# Mutating a minibinder against a FAS1-like dehydratase domain

The starting design is a 74-residue minibinder that lays one strand and one helix against its target, a FAS1-like dehydratase domain-containing protein from an unclassified Shimia.

Target: MGIFDRTTKGQVTPAIEVTLERGALQFFAETIGETDPIYLNPKAAQAAGHPDILAPATYAVVVGTLADQQARRAGQPDILARINGDLRVLLHGTESYTYHGPMYANDTVQVENEITDFTDAKGGALEIAHITTRILHPTRGLLVEASRSLIHRLPEEDSP

Starting design: GYLLVKLEPKFKKDGKEETEKEEVEIPTEEEGQKNFTFENYIEIFKIIRKKYGKRLRKMLPTLTITNEPVLNDN

In silico complex, binder last:
């Protein structure tokens, strides 16, 4: 039997505020080997026309994670709890990030998750939850839209 | 052991989308591991930065990361 609560299809979670902290961005950039001063030095970023240091594109993953952490700390069900998911049995499938605009240090963004679909694969051996995360800026709009799949493999003892 | 990861950035060039494909091996921390750890994500991000970093910044692309063994197993 599958575990996902498919009645949650179409639900959009309450937005969670995430602030991009400059120190965290600098650490992340250094960790992944960024050397361009626009990721590290605010004055260099401002000289290049940016309001503050630029977040590397891959920092969108961290923003989504921070939103999940903040939801849990606030006692709110995160996306996994809403779909009746269990990290111990779930597998990551595909993650796809569509970028509409940059993020900067000291941006405060709203993070929403939508449960977009549930599908089945491999003749019913896999059930898949499809989730879209949107990172929204109050004046610059949608910055990143991330689609991801979470895969549950049904136990073999449910076979004929 | 290794996870096989497919990276598929799509960039706009002259009004057209161009898709690049790359498969990379990411070392696992345990045998039988199928999901990315935090360290695996960092290695993936380092590869993305090295190969695509300037274009990701300038071209506002779509980047797809696929965990191939999970999708191809059975």

The binder's third strand and the loop before it, from P61 to N67, pair backbone to backbone with the target strand running from G93 to Y99. The binder's first helix rests F45 against target F28, I32, T58 and V61, while binder N35 and V70 meet target L91.

All structures and binding outcomes here come from computation, not measurement. Each mutant is compared with the baseline, the best design so far. Mutations are always in the binder, and target residues are labelled as such.

## Mutant 1: L56Q/I65T

L56, in the first helix, packs against target A57, and strand residue I65 makes backbone hydrogen bonds with target E95. What happens when both become polar?

Result: The calculation strongly disfavors the pair. No reliable bound arrangement emerges, so new contacts cannot be read. Lost hydrophobic packing is a plausible cause, at either position or both.

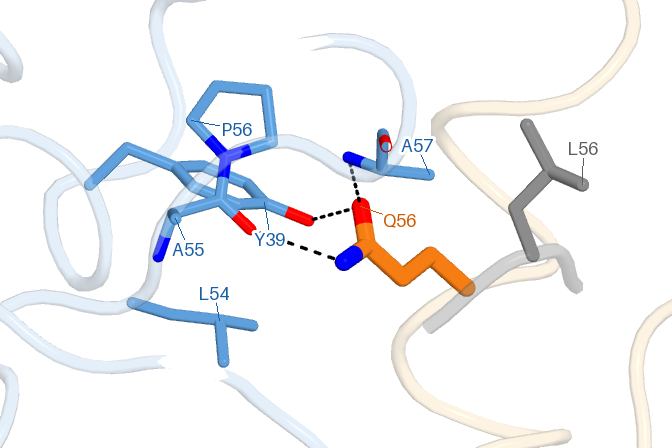
L56Q near target Y39, L54 and A57, with the old side chain gray, the new one orange and target residues blue. Only one of the repeated predictions is pictured each time, with dashes for its possible hydrogen bonds; the text goes by what most predictions agree on, which may be fewer bonds.

## Mutant 2: R49N

Helix residue R49 hydrogen-bonds to the backbone of target I32 and G33 and lies against both and target E34. Can the shorter asparagine stand in?

Result: The mutation is predicted to be tolerated, and the baseline stays. N49 loses the hydrogen bonds but still touches target I32 and E34, suggesting that those bonds add little.

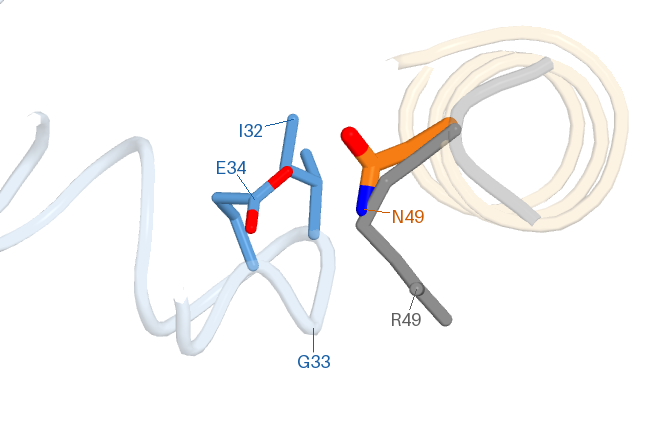
R49N beside target I32, G33 and E34.

## Mutant 3: L60M

L60, in the loop before the pairing strand, rests on target H100 and G101. How does methionine compare?

Result: Predicted binding is about the same, and leucine is retained. M60 touches the same residues, as suits a similarly sized hydrophobic side chain.

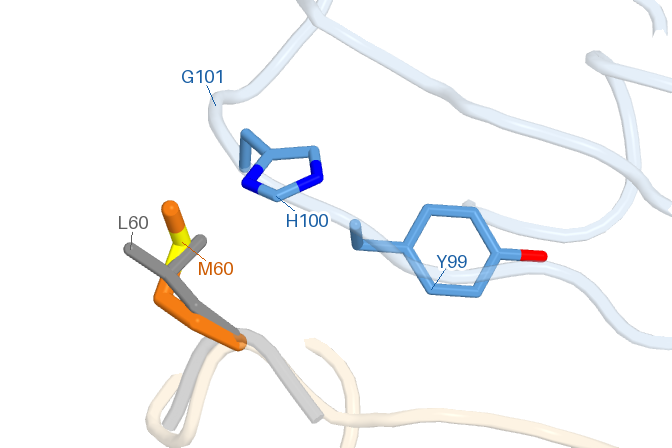
L60M with target Y99, H100 and G101.

## Mutant 4: D73E

Near the binder's C terminus, D73 forms a salt bridge with target R153. What does lengthening the acid do?

Result: The calculation sees little difference, and the mutation is not kept. E73 has no stable target contact, so this peripheral salt bridge appears dispensable.

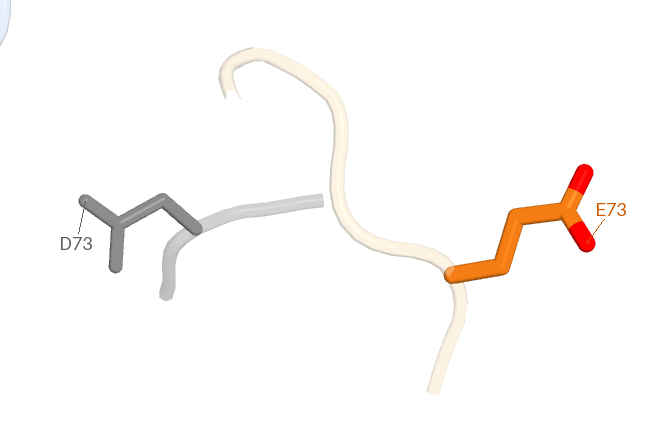
D73E, with the old binder laid onto the new pose and no target residue close enough to draw.

## Mutant 5: F45L/L71K

F45 sits among target F28, I32, T58 and V61. L71, in the second helix, only grazes target G93, T94, K122 and I151. How do a smaller hydrophobe and a new charge fare?

Result: This mutant is a poorer predicted binder. L45 no longer reaches target V61, and K71 makes no lasting contact. Binder Y41 shifts its packing from target E95 to V61, and binder V70 leaves target L91. Leucine may underfill the hydrophobic patch, although L71K could also contribute.

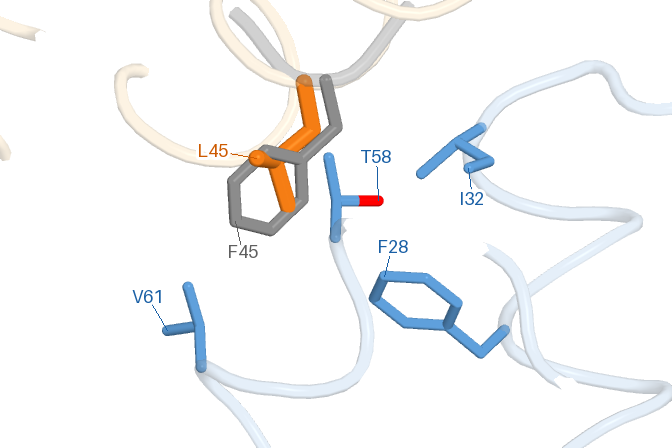
F45L among target F28, I32, T58 and V61.

## Mutant 6: K34Q

Loop residue K34 brushes target L91. Does removing its charge matter?

Result: The mutation is predicted to be neutral, leaving the baseline unchanged. Q34 packs against target L91 while binder V70 loses that contact, so the effects may cancel.

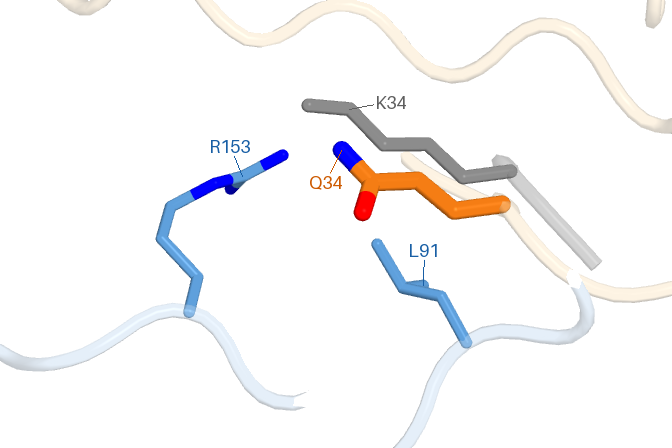
K34Q near target L91 and R153.

## Mutant 7: K6L/P69S

Neither K6, in the first strand, nor P69, in the second helix, has a persistent target contact. What follows from changing them?

Result: The pair is predicted to be advantageous and becomes the baseline. Neither new residue engages the target, but binder F36 and Y41 now pack against target H92, and binder N67 against target G93. The effect is probably indirect, through the binder's own fold, and cannot be assigned to either mutation.

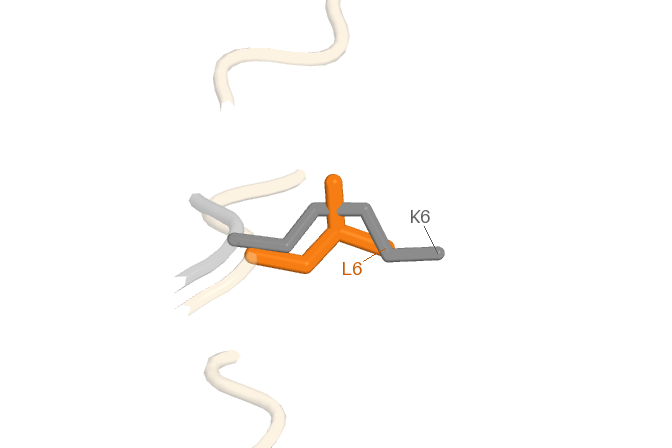
K6L, with no target residue close enough to draw.

## Mutant 8: F45P/T66A

F45 occupies the hydrophobic patch around target F28 and V61, and strand residue T66 hydrogen-bonds to target T94. What do proline and alanine do here?

Result: Together they are predicted to impair binding. P45 misses target V61, and A66 loses the hydrogen bond. Binder Y41 again moves onto target V61, giving up its packing on target H92 and E95, while binder R49 gains a salt bridge with target E34. As with leucine, the patch may be underfilled, and proline can strain a helix, but T66A may share the blame.

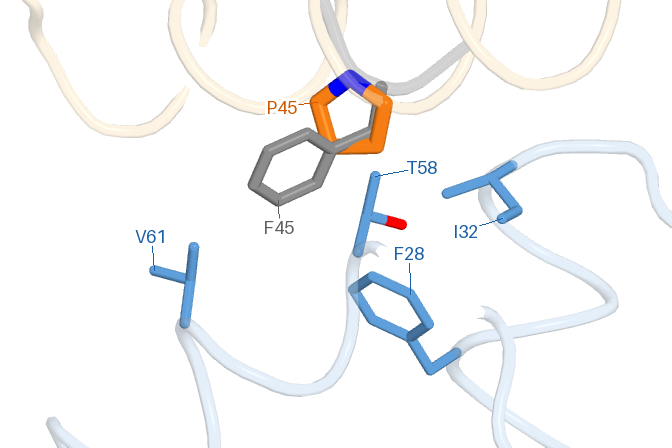
F45P among target F28, I32, T58 and V61.

## Mutant 9: P9V

P9 lies in the first strand, with no regular contact with the target. What does valine change?

Result: This is a predicted gain, and P9V joins the baseline. V9 does not engage the target either. Binder I65 gains packing on target E95, while binder F36 and Y41 lose their contacts with target H92. Valine suits strands and restores a backbone NH, so it may steady the binder's sheet.

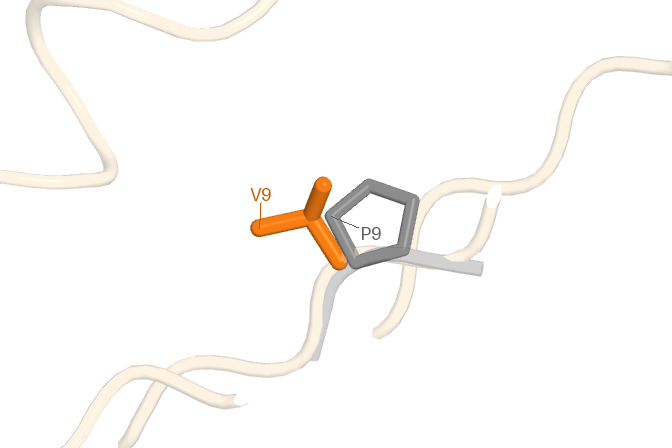
P9V, with no target residue near enough to be shown.

## Mutant 10: K46N/N67V

Helix residue K46 leans on target I32, and N67 ends the strand pairing with a backbone hydrogen bond to target G93. How do asparagine and valine fit?

Result: The combination is predicted to be severely damaging. N46 still touches target I32, and V67 keeps the backbone bond. V67 and binder F36 gain packing on target H92, while binder I65 loses its packing on target E95. These modest shifts do not explain so large a loss.

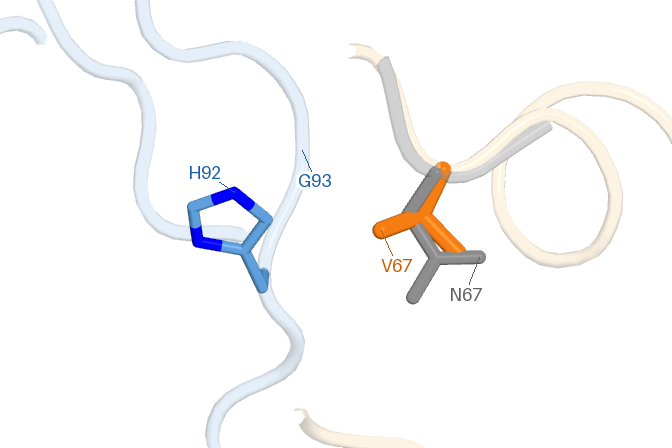
N67V beside target H92 and G93.

## Mutant 11: M59K/V70I

Loop residue M59 skims target Y99 and H100, and V70, in the second helix, packs against target L91. What comes of a charge at the first and a larger hydrophobe at the second?

Result: The mutant is a better predicted binder, and both mutations are carried forward. K59 has no stable target contact, and I70 stays on target L91. Binder L56 gains packing on target Y99 and binder L60 on target T98, while binder R57 loses its salt bridge with target D36. Isoleucine may cover the leucine better, or lysine may let the loop settle.

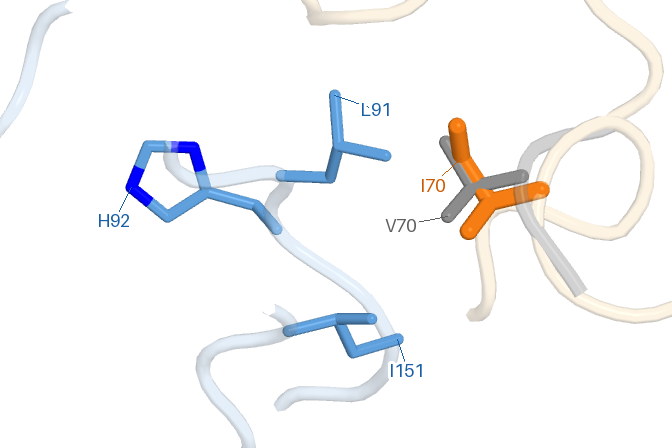
V70I with target L91, H92 and I151.

## Mutant 12: R49Y/R57A

R49 hydrogen-bonds to the backbone of target I32 and G33. Further along the helix, R57 now only grazes target D36, I38, Y39 and L54. What if both arginines go?

Result: The calculation disfavors this pair. Y49 touches target I32, E34, P56 and T58 and hydrogen-bonds to the backbone of target A57. Binder L60 gains packing on target Y99 and G101, but binder I48 leaves target T58, and binder L56 leaves target A57 and Y99. The bulky ring may displace its neighbours, though R57A could matter too.

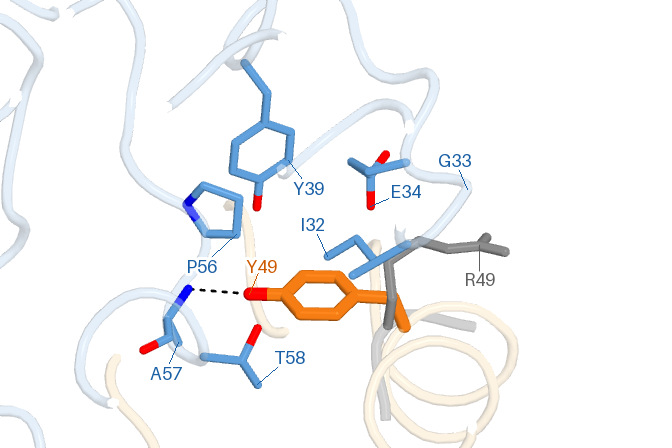
R49Y among target I32, E34, P56, A57 and T58.

## Mutant 13: L60S/L63Q

L60 packs against target T98 and H100, and strand residue L63 pairs through its backbone with target Y97. Do polar side chains suit these positions?

Result: The outcome is a predicted loss. S60 hydrogen-bonds to target H100 and the backbone of target Y99. Q63 keeps the strand pairing and both packs against and hydrogen-bonds to target Y99, while binder I65 loses its packing on target E95. The new bonds probably fail to repay the loss of hydrophobic side chains.

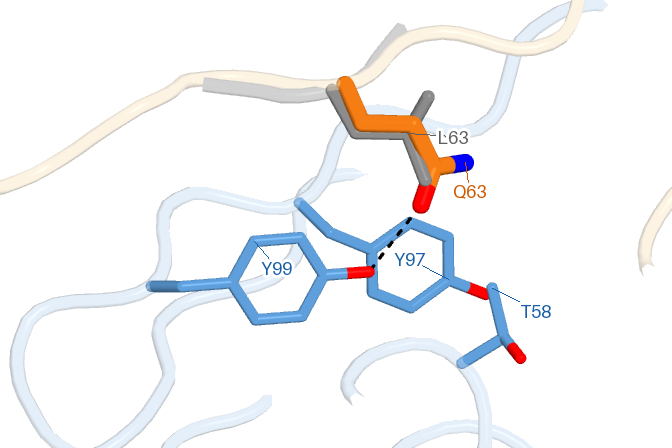
L63Q near target T58, Y97 and Y99.

## Mutant 14: K46Q

K46 rests against target I32. Is its positive charge needed?

Result: Glutamine is predicted to be tolerated, and the baseline stands. Q46 keeps the packing and adds a hydrogen bond to the backbone of target T31, while binder L60 slips off target T98. The charge appears unimportant.

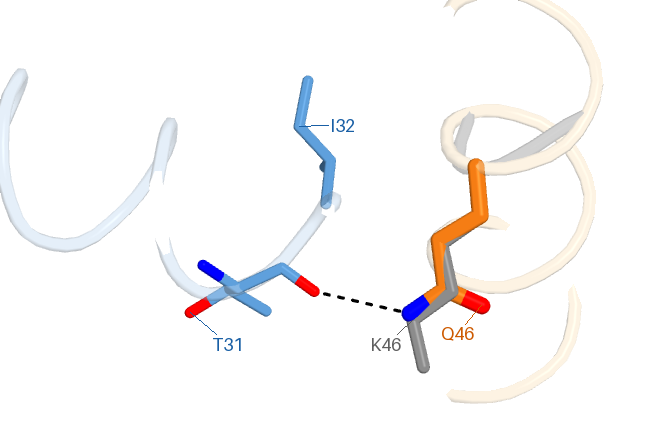
K46Q beside target T31 and I32.

## Mutant 15: K46E/P61S

K46 touches target I32, and loop residue P61 packs against target Y99 and bonds to its backbone. What do a charge reversal and a more flexible loop bring?

Result: Predicted binding hardly moves, and neither mutation is kept. E46 stays on target I32. S61 loses the packing but keeps the backbone bond, and binder L60 adds its own to target Y99. Amid small shifts around target T98, the preserved backbone pairing may be what counts.

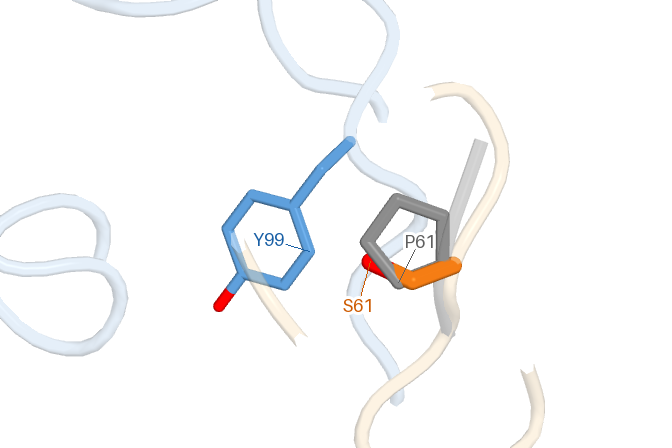
P61S beside target Y99.

## Mutant 16: K46S

K46 lies against target I32 with a long side chain. Can a very short one serve?

Result: The calculation rates serine about equal, so lysine remains. S46 trades packing for a hydrogen bond to the backbone of target I32. This permissive position suggests that N67V drove the loss in mutant 10, although neither mutation there was tested alone.

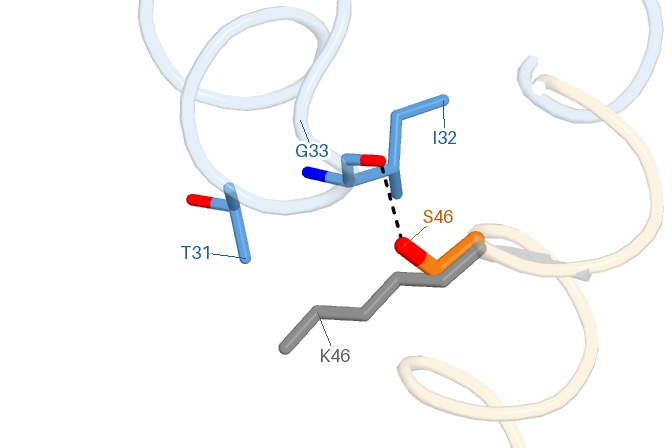
K46S with target T31, I32 and G33.

## Mutant 17: N35G/R57A

Loop residue N35 hydrogen-bonds to the backbone of target L90 and H92 and packs against target L91. R57 lightly touches the region around target Y39. What does trimming both do?

Result: The mutations are predicted to impair binding. G35 loses the hydrogen bonds and merely brushes target L91, and packing by binder L56, L60 and I65 also thins. Glycine probably removes an anchor, but R57A, shared with mutant 12, cannot be cleared.

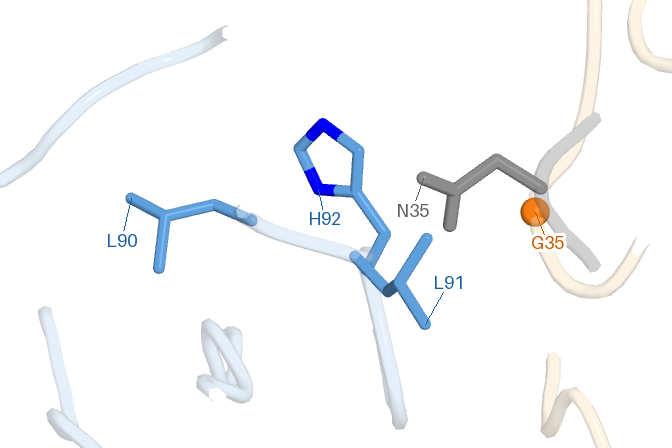
N35G beside target L90, L91 and H92.

## Mutant 18: N35T/R49Q

N35 bonds to the backbone of target L90 and H92, and R49 to that of target I32 and G33. Can other polar residues take over?

Result: The pair is predicted to be tolerated, without displacing the baseline. T35 packs against target L91 and hydrogen-bonds to target H92, which binder F36, Y41 and N67 also engage. Q49 touches target I32 and hydrogen-bonds to target E34. These substitute contacts seem to compensate.

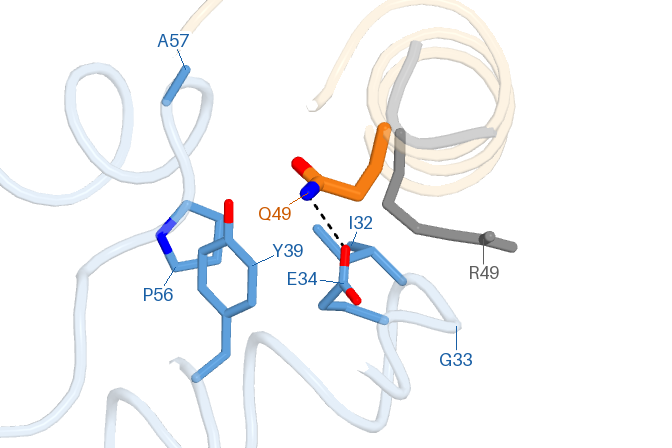
R49Q near target I32, G33 and E34.

## The final design

The best design is mutant 11, which carries K6L, P9V, M59K, P69S and V70I. It is a far better predicted binder than the start, with a confidently modelled interface.

Final design: GYLLVLLEVKFKKDGKEETEKEEVEIPTEEEGQKNFTFENYIEIFKIIRKKYGKRLRKKLPTLTITNESILNDN

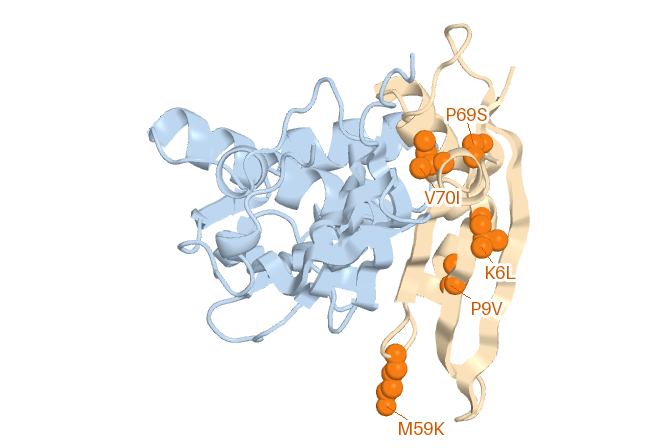
The final complex, with the target pale blue, the binder pale orange and side chains that differ from the start as orange spheres.

## What the target wants from a binder

The predictions favor a binder strand paired along target G93 to Y99, with binder T62, T64 and T66 hydrogen-bonding to target T98, S96 and T94. Beside it, they favor a large hydrophobe, here F45, on target F28, I32, T58 and V61. Around target L91, they favor a polar residue at binder position 35 and a branched hydrophobe at 70. Binder positions 46 and 49 accept various polar residues, and the salt bridge from 73 appears optional.

Changes to avoid, all inferred from paired mutations, are shrinking F45, making L56, L60, L63 or I65 polar, glycine at 35, tyrosine at 49 and valine at 67, and possibly alanine at 57 or 66. Extra hydrogen bonds alone bring no predicted gain. Of the retained mutations, only V70I holds a steady target contact, so the predictions also favor tuning the fold behind the interface, as with a strand-forming residue at position 9.